Mutations in a minibinder against a Clostridium PF11155 domain protein

The target was a PF11155 domain protein from Clostridium, and the sequence used may be one domain of it.

Target sequence: MQYYYGEQNIYRALDEAEFWKNQEAEHTTVIILTTPGLEQEYVDKLHQFELEFRRLHSELVLLIESVTRSKFALTRDLKAGMISLIKECIQSSQMFVIFLQELLQNSSAVRNSQPSQTVINHIIRESQYFIGIDQLILS

Starting minibinder sequence: MTSLERLEKLIEAFKENFPEDYARLDPDVGAEGILKFLSDDDLSVMEATASSDDPGDRAIFHFLFMTAYAAAKLEWLANQ

The two are predicted to dock like this:
Amino acid sequence: MQYYYGEQNIYRALDEAEFWKNQEAEHTTVIILTTPGLEQEYVDKLHQFELEFRRLHSELVLLIESVTRSKFALTRDLKAGMISLIKECIQSSQMFVIFLQELLQNSSAVRNSQPSQTVINHIIRESQYFIGIDQLILS
Amino acid sequence: MTSLERLEKLIEAFKENFPEDYARLDPDVGAEGILKFLSDDDLSVMEATASSDDPGDRAIFHFLFMTAYAAAKLEWLANQ
């Protein structure tokens, strides 16, 4: 949905989720690219997050298309589905932030690379920005 | 030097190093909007990597700039 929204509205929450799931999927790859020698257990977990983010992004794209085709006529069931998917997206970003904080604390490769720490901290702030916007809209 | 002045120099470095990407940036997304998504540590790492020929450094500079720009563009669109 590419239209300008007013204050707090569920369509913005859906658009934010779609944008940020796409960004977060790319962020998993960027962390691997920018952290030489990242331990395989963390690489594997980043791939798992990437798959989850891409799945959620695909579901968001399909839902946005459905809402657009319905000309924004929100049935009770469609609205409940939108809220459920947005909550799932928030939870996945919260889990990602927790994992990235563990990565900062526990990975020798990350601890030995100031640029990697900066990249990972930047990614955390972006995921927290998304979490904050969508939690506020759903509150 | 203010953070905004630091970023303005980094925008010129981005233009020099990634001219095709620079040409695609929306000019309505200004430096103040981009700066909102960059910490002081981000700016320091970007400054350290902006002129490097190392592919990893180039990837870091490109990522930090483009991800902050993308977030700024989304916020700008949301507020129109």

Binding was never measured, and every structure and effect described here came from a structure prediction model.

The first candidate carried K15R, and predicted binding was essentially unchanged from the starting design. Lys15, in the binder's first helix, had no consistent contact with the target, and neither did the arginine that replaced it. Exchanging one long, positively charged side chain for another away from the interface presumably gave the target nothing new to recognize. The starting design remained the best design so far.

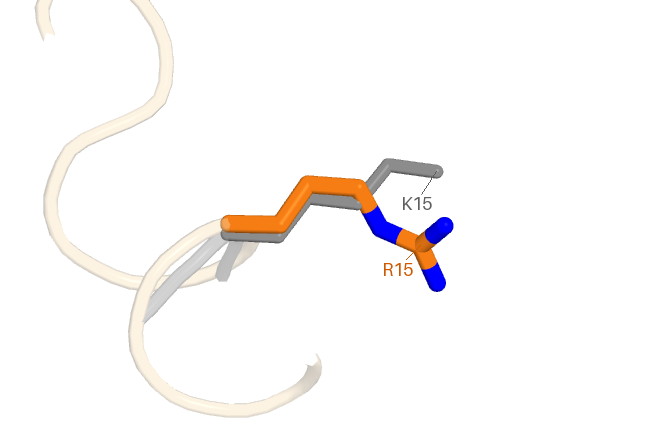
K15R, with the old side chain in gray and the new one in orange; target residues, blue in these close-ups, are too distant to appear here. In every panel, a dashed line is a polar contact in that particular model; the text counts only contacts that most of the models share.

A68M was strongly disfavored by the calculation. Ala68, in the binder's fifth helix, had only grazed His122 and Glu126 of the target. With methionine there, the model could no longer place the binder with confidence, so there were no reliable new contacts to compare. The alanine may have occupied a space too tight for a longer side chain, since a light contact does not always mean there is room to grow. The mutation was dropped.

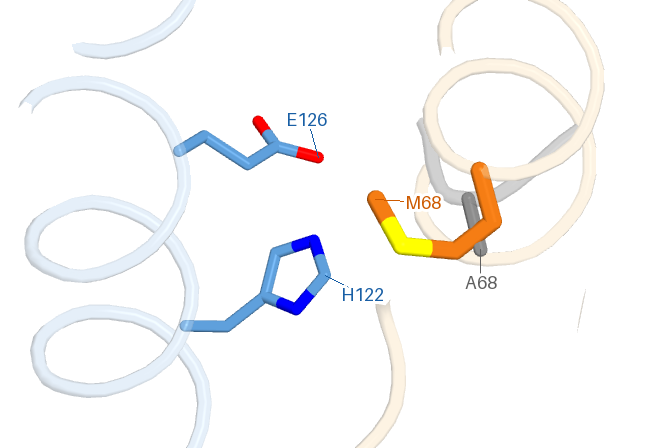
A68M beside target residues His122 and Glu126.

With V45I, predicted affinity was much lower. Val45, in the binder's fourth helix, rested against the target's Pro115 and Thr118, and isoleucine reached the same residues. The differences appeared elsewhere: the binder's Thr67 gained a hydrogen bond to the target's Gln23, while the binder's Ile60 lost contact with the target's Thr34. Isoleucine keeps valine's branch next to the backbone and adds a carbon, and that rigid extra bulk may have nudged the binder out of its fit. Valine was retained.

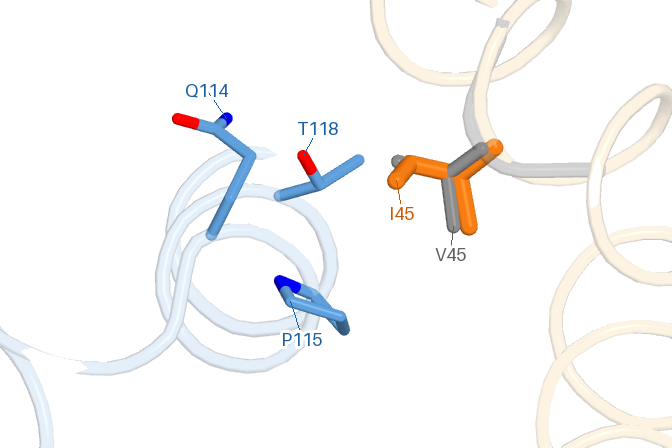
V45I with Gln114, Pro115 and Thr118 of the target.

The predicted effect of Q80Y was negative. Gln80, the binder's C-terminal residue, lay in a loop and brushed the target's Tyr4. The tyrosine put in its place made no lasting contact with the target, so the aromatic ring apparently found no surface to settle against. The loss of so faint a contact did not fully explain the decline, and the candidate was set aside.

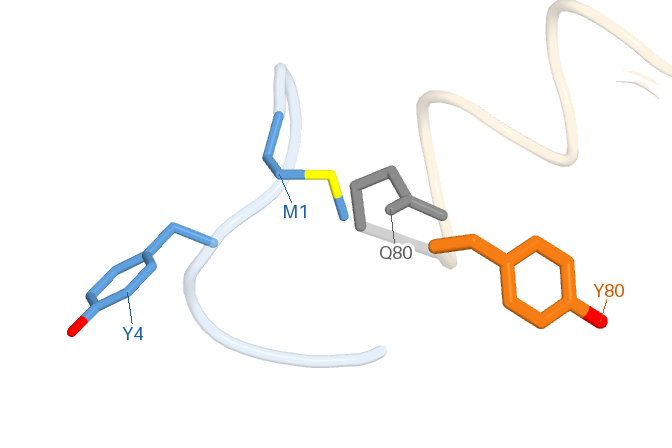
Q80Y near the target's Met1 and Tyr4.

The next candidate combined D42T and A71R, and predicted binding was greatly reduced. Asp42, in the binder's fourth helix, had lain against the target's His122, hydrogen bonded to it and formed a salt bridge with Arg125. Ala71, in the binder's fifth helix, had sat against the target's Trp20. The double mutant yielded no trustworthy model of the complex. Threonine lacks the charge needed for the salt bridge, and arginine is far larger than the alanine that fitted beside the tryptophan. Either change could have been responsible, and neither was kept.

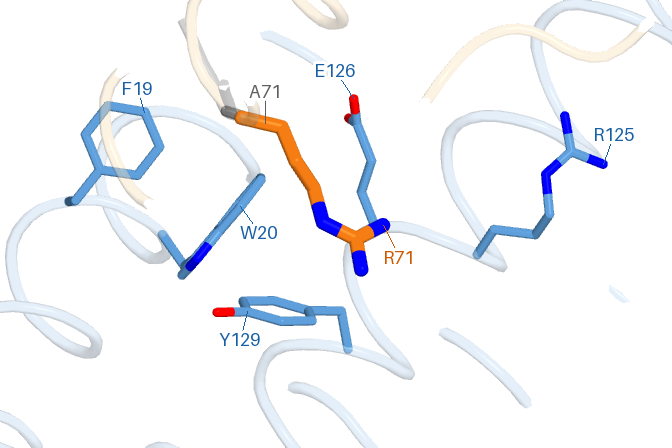
A71R among target residues Phe19, Trp20, Arg125, Glu126 and Tyr129.

E75D lowered predicted affinity. Glu75, in the binder's fifth helix, formed a hydrogen bond with the target's Tyr129, and aspartate preserved both that bond and the negative charge. The contacts therefore did not account for the result. Aspartate is shorter by one carbon and generally less comfortable in a helix, so a strained reach or a less stable helix may have contributed. Glutamate stayed.

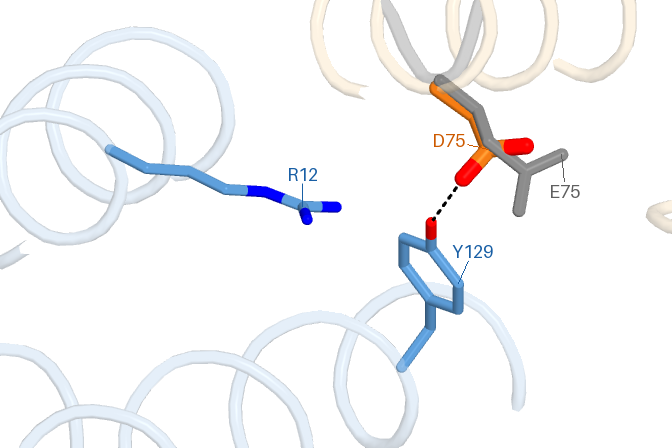
E75D with the target's Arg12 and Tyr129.

Together, I60M and A71S had a large negative predicted effect. Both positions lay in the binder's fifth helix. Ile60 had touched the target's Thr34, and methionine extended that contact to Pro115 and Val119. Serine at 71, however, only skimmed the target's Trp20 and Glu126, where alanine had been seated against Trp20. The backbone hydrogen bond from the binder's Phe37 to the target's His122 also disappeared. A polar hydroxyl may have suited the tryptophan surface less well than a plain methyl group, but the two mutations could not be judged separately. The wider reach of methionine was not enough to make the pair favorable, and both were discarded.

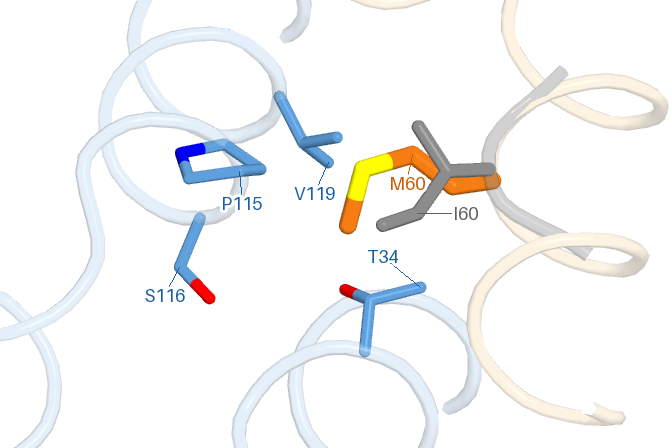
I60M alongside Thr34, Pro115, Ser116 and Val119 of the target.

The calculation heavily disfavored F63M. Phe63, in the binder's fifth helix, nestled in a largely hydrophobic pocket formed by the target's His27, Val30, Val119, His122 and Ile123. Methionine touched all the same residues, but other parts of the interface loosened. The hydrogen bonds from the binder's Phe37 backbone to His122 and from its Thr67 to Glu126 were lost, as was the contact between its Ala71 and Trp20. A flexible chain probably could not fill the pocket and brace the helix as a flat, rigid ring did. Phenylalanine was kept.

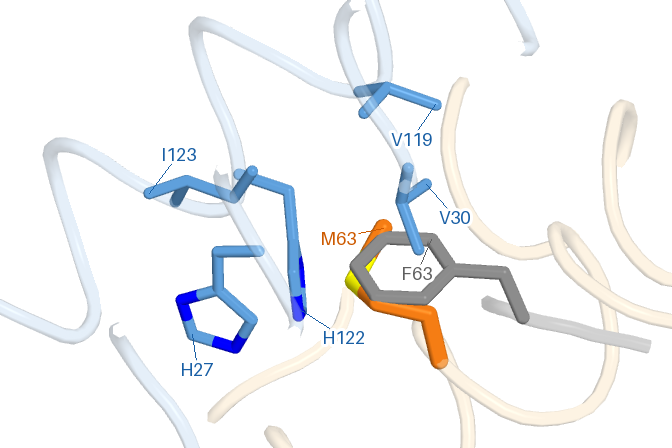
F63M surrounded by target residues His27, Val30, Val119, His122 and Ile123.

F63Y was tried next, and predicted affinity was far lower than for the starting design. Tyrosine formed a hydrogen bond with the target's His27 and still lay against His27, Val30 and Val119, but it gave up phenylalanine's contacts with His122 and Ile123. The binder's Ile60 also came away from the target's Thr34. The added hydroxyl seemed to gain its polar partner at the cost of seating the ring properly, and the mutation was not carried forward.

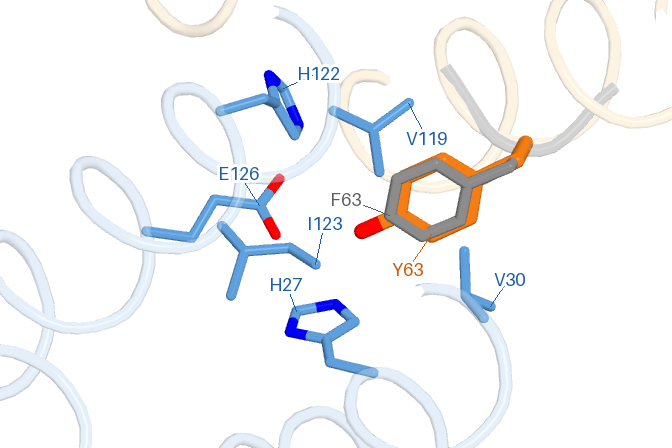
F63Y with the target's His27, Val30, Val119, His122, Ile123 and Glu126.

With V45L, predicted binding was improved. Leucine lay against the target's Pro115 and Thr118, just as valine and isoleucine had, so the identity of the partners did not explain the gain. Shape offered a plausible reason. Leucine has the same atoms as isoleucine but branches farther from the backbone, which suits a helix better and may have let it cover this patch without disturbing the rest of the interface. This candidate became the best design so far, and the following mutations were made on top of Leu45.

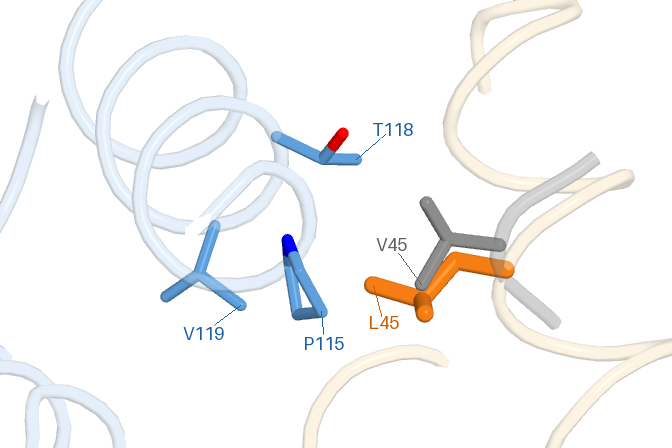
V45L next to Pro115, Thr118 and Val119 of the target.

T67G sharply reduced predicted binding. In the Leu45 design, Thr67 of the binder's fifth helix hydrogen bonded to the target's Gln23, His27 and Glu126 and lay against His122 and Glu126. Glycine kept only glancing contact with Gln23 and Glu126, and the binder's Phe37 lost its backbone hydrogen bond to His122. Removing the side chain probably left these polar target residues without a partner, and glycine also tends to destabilize helices. The candidate was dropped.

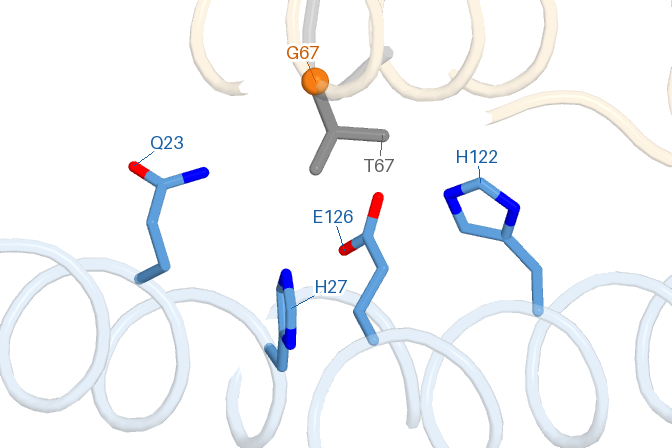
T67G with target residues Gln23, His27, His122 and Glu126.

For T67W, the predicted effect was strongly negative. Tryptophan pressed against the target's His122, Arg125 and Glu126 and kept a hydrogen bond to Glu126, but threonine's bonds to Gln23 and His27 were gone and the binder shifted on the target. In the new position, the binder's Ala59 met Leu33, while its Phe37 lost both the backbone bond to His122 and the contact with Tyr129, and its Ser39 lost a hydrogen bond to Arg125. The indole ring was apparently too large to fit without displacing the binder. Threonine stayed in the best design so far.

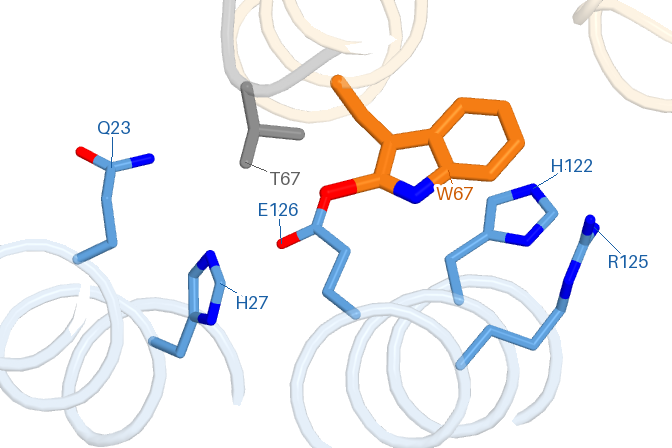
T67W beside the target's Gln23, His27, His122, Arg125 and Glu126.

F63Y, this time on the Leu45 background, was disfavored by the calculation. Tyrosine again hydrogen bonded to the target's His27 and touched His27 and Val30, but it lacked phenylalanine's contacts with Val119, His122 and Ile123. The binder's Thr67 also no longer rested against the target's Glu126. Seeing the same trade in both backgrounds strengthened the inference that hydrophobic fit mattered more here than an extra hydrogen bond. The mutation was not adopted.

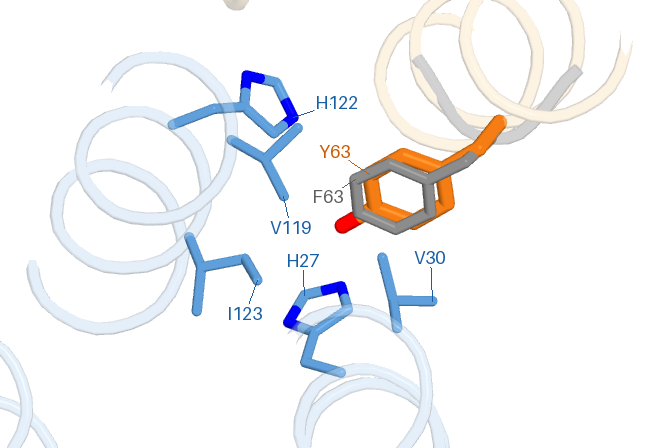
F63Y in the Leu45 design, with His27, Val30, Val119, His122 and Ile123 of the target.

Predicted affinity was much lower with F63S. Of the target residues that had enclosed phenylalanine, serine reached only Val30. The neighbors rearranged, with the binder's Phe37 now touching Glu126 and its Thr67 leaning on His27, while the hydrogen bonds from its Phe37 to His122, Ser39 to Arg125 and Thr67 to Glu126 were lost. A small polar side chain presumably left the pocket mostly empty and the surrounding interface unsupported. Phe63 was retained.

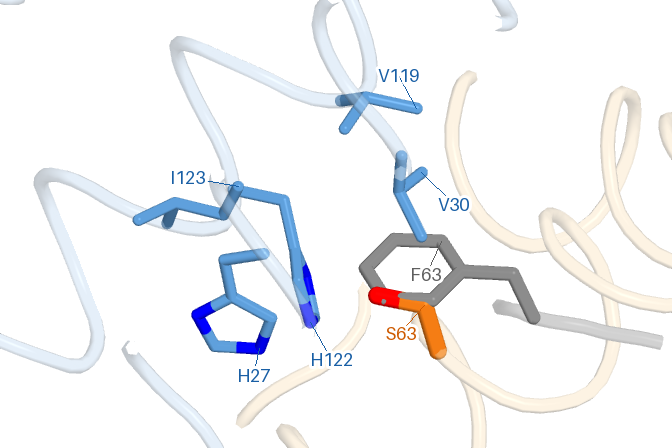
F63S amid target residues His27, Val30, Val119, His122 and Ile123.

The pair D42H and L64N had a large negative predicted effect. The binder's Asp42 had engaged the target's His122 and Arg125, and Leu64, in the binder's fifth helix, had also lain against His122. With both replaced, the model gave no dependable placement for the binder. Histidine removed the negative charge facing Arg125, and asparagine put a polar amide where a hydrophobic side chain had met the His122 ring. Both candidates that replaced Asp42 thus lost a reliable placement, which was consistent with an important salt bridge, although each carried a second mutation that could have been the cause. The pair was discarded.

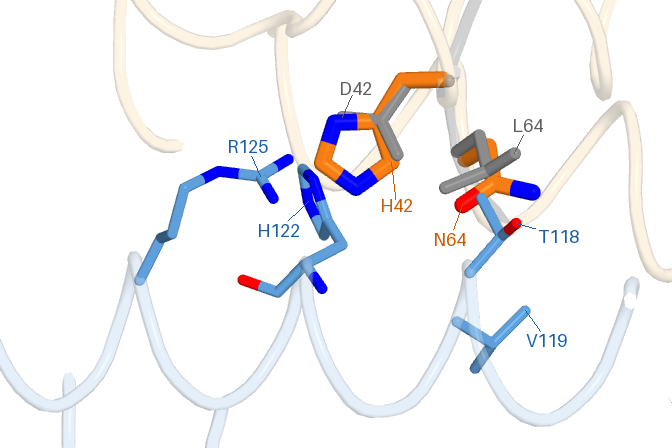
D42H and L64N laid onto the earlier design's pose, with the target's Thr118, Val119, His122 and Arg125.

G56R raised predicted affinity. Gly56, in the binder's fifth helix, had made no regular contact with the target. Arginine reached out to lie against the target's Thr34 and Pro36, the latter in a loop. No salt bridge appeared, so the gain probably came from the long side chain covering additional surface, perhaps helped by replacing a glycine in a helix. The backbone hydrogen bond from the binder's Phe37 to the target's His122 was lost, which suggested that its loss alone had not explained the earlier declines. Arg56 joined Leu45 in the best design so far.

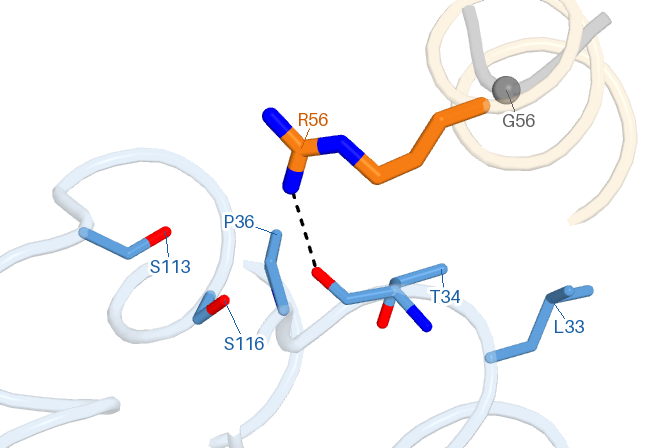
G56R with Leu33, Thr34, Pro36, Ser113 and Ser116 of the target.

A candidate with T67S and L74K, both in the binder's fifth helix, was favored by the calculation. Serine gave up threonine's hydrogen bonds to the target's Gln23, His27 and Glu126, along with its close packing against His122 and Glu126, and hydrogen bonded to His122 instead. Leu74 had rested against the target's Glu16 and Phe19. Lysine kept those contacts, added one with Asp15 and formed a salt bridge to it. Lysine plausibly suited this spot because its hydrocarbon stem could stand in for leucine while its charged tip met an acidic patch. Serine, unlike glycine or tryptophan, preserved a small side chain with a hydroxyl. Neither mutation was tested alone, so the gain belonged to the pair, and both were kept.

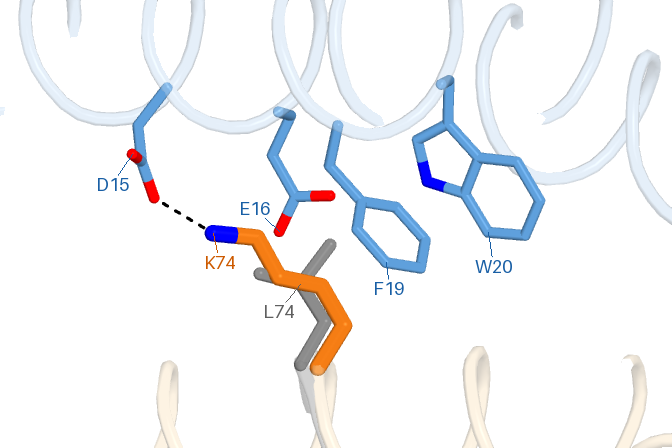
L74K beside target residues Asp15, Glu16, Phe19 and Trp20.

That candidate was the best design overall. It carried V45L, G56R, T67S and L74K, its predicted binding was greatly improved over the starting design, and its interface was modelled with confidence.

Final minibinder sequence: MTSLERLEKLIEAFKENFPEDYARLDPDVGAEGILKFLSDDDLSLMEATASSDDPRDRAIFHFLFMSAYAAAKKEWLANQ

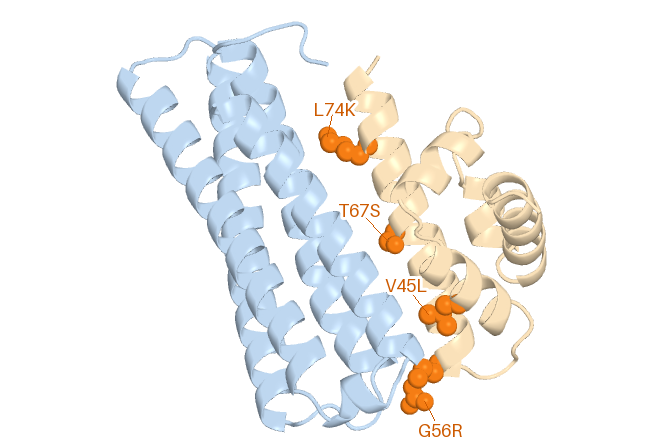
The final complex, with the target in pale blue, the binder in pale orange and the side chains that differ from the start as orange spheres.

Overall, the predictions favored a binder anchored by phenylalanine at position 63, in the pocket made by the target's His27, Val30, Val119, His122 and Ile123. Methionine, tyrosine and serine were all disfavored there. Around that anchor, the best model had the binder's Asp42 and Ser39 paired with the target's Arg125, its Asp42 and Leu64 against His122, and its Phe37 and Glu75 at Tyr129, where glutamate was preferred to aspartate. Binder position 67 appeared to need a small hydroxyl-bearing side chain, and alanine remained at 68 and at 71, beside the target's Trp20. The evidence for binder positions 42, 64 and 71 came only from paired mutations.

Toward the edges, the predictions favored leucine at binder position 45 against the target's Pro115 and Thr118, arginine at 56 reaching Thr34 and Pro36, and, in combination with Ser67, lysine at 74 facing Asp15, Glu16 and Phe19. They argued against isoleucine at 45, tyrosine at 80, bulky side chains at 67 or 68, glycine at 67, and trading the hydrophobic fit at 63 for a hydrogen bond.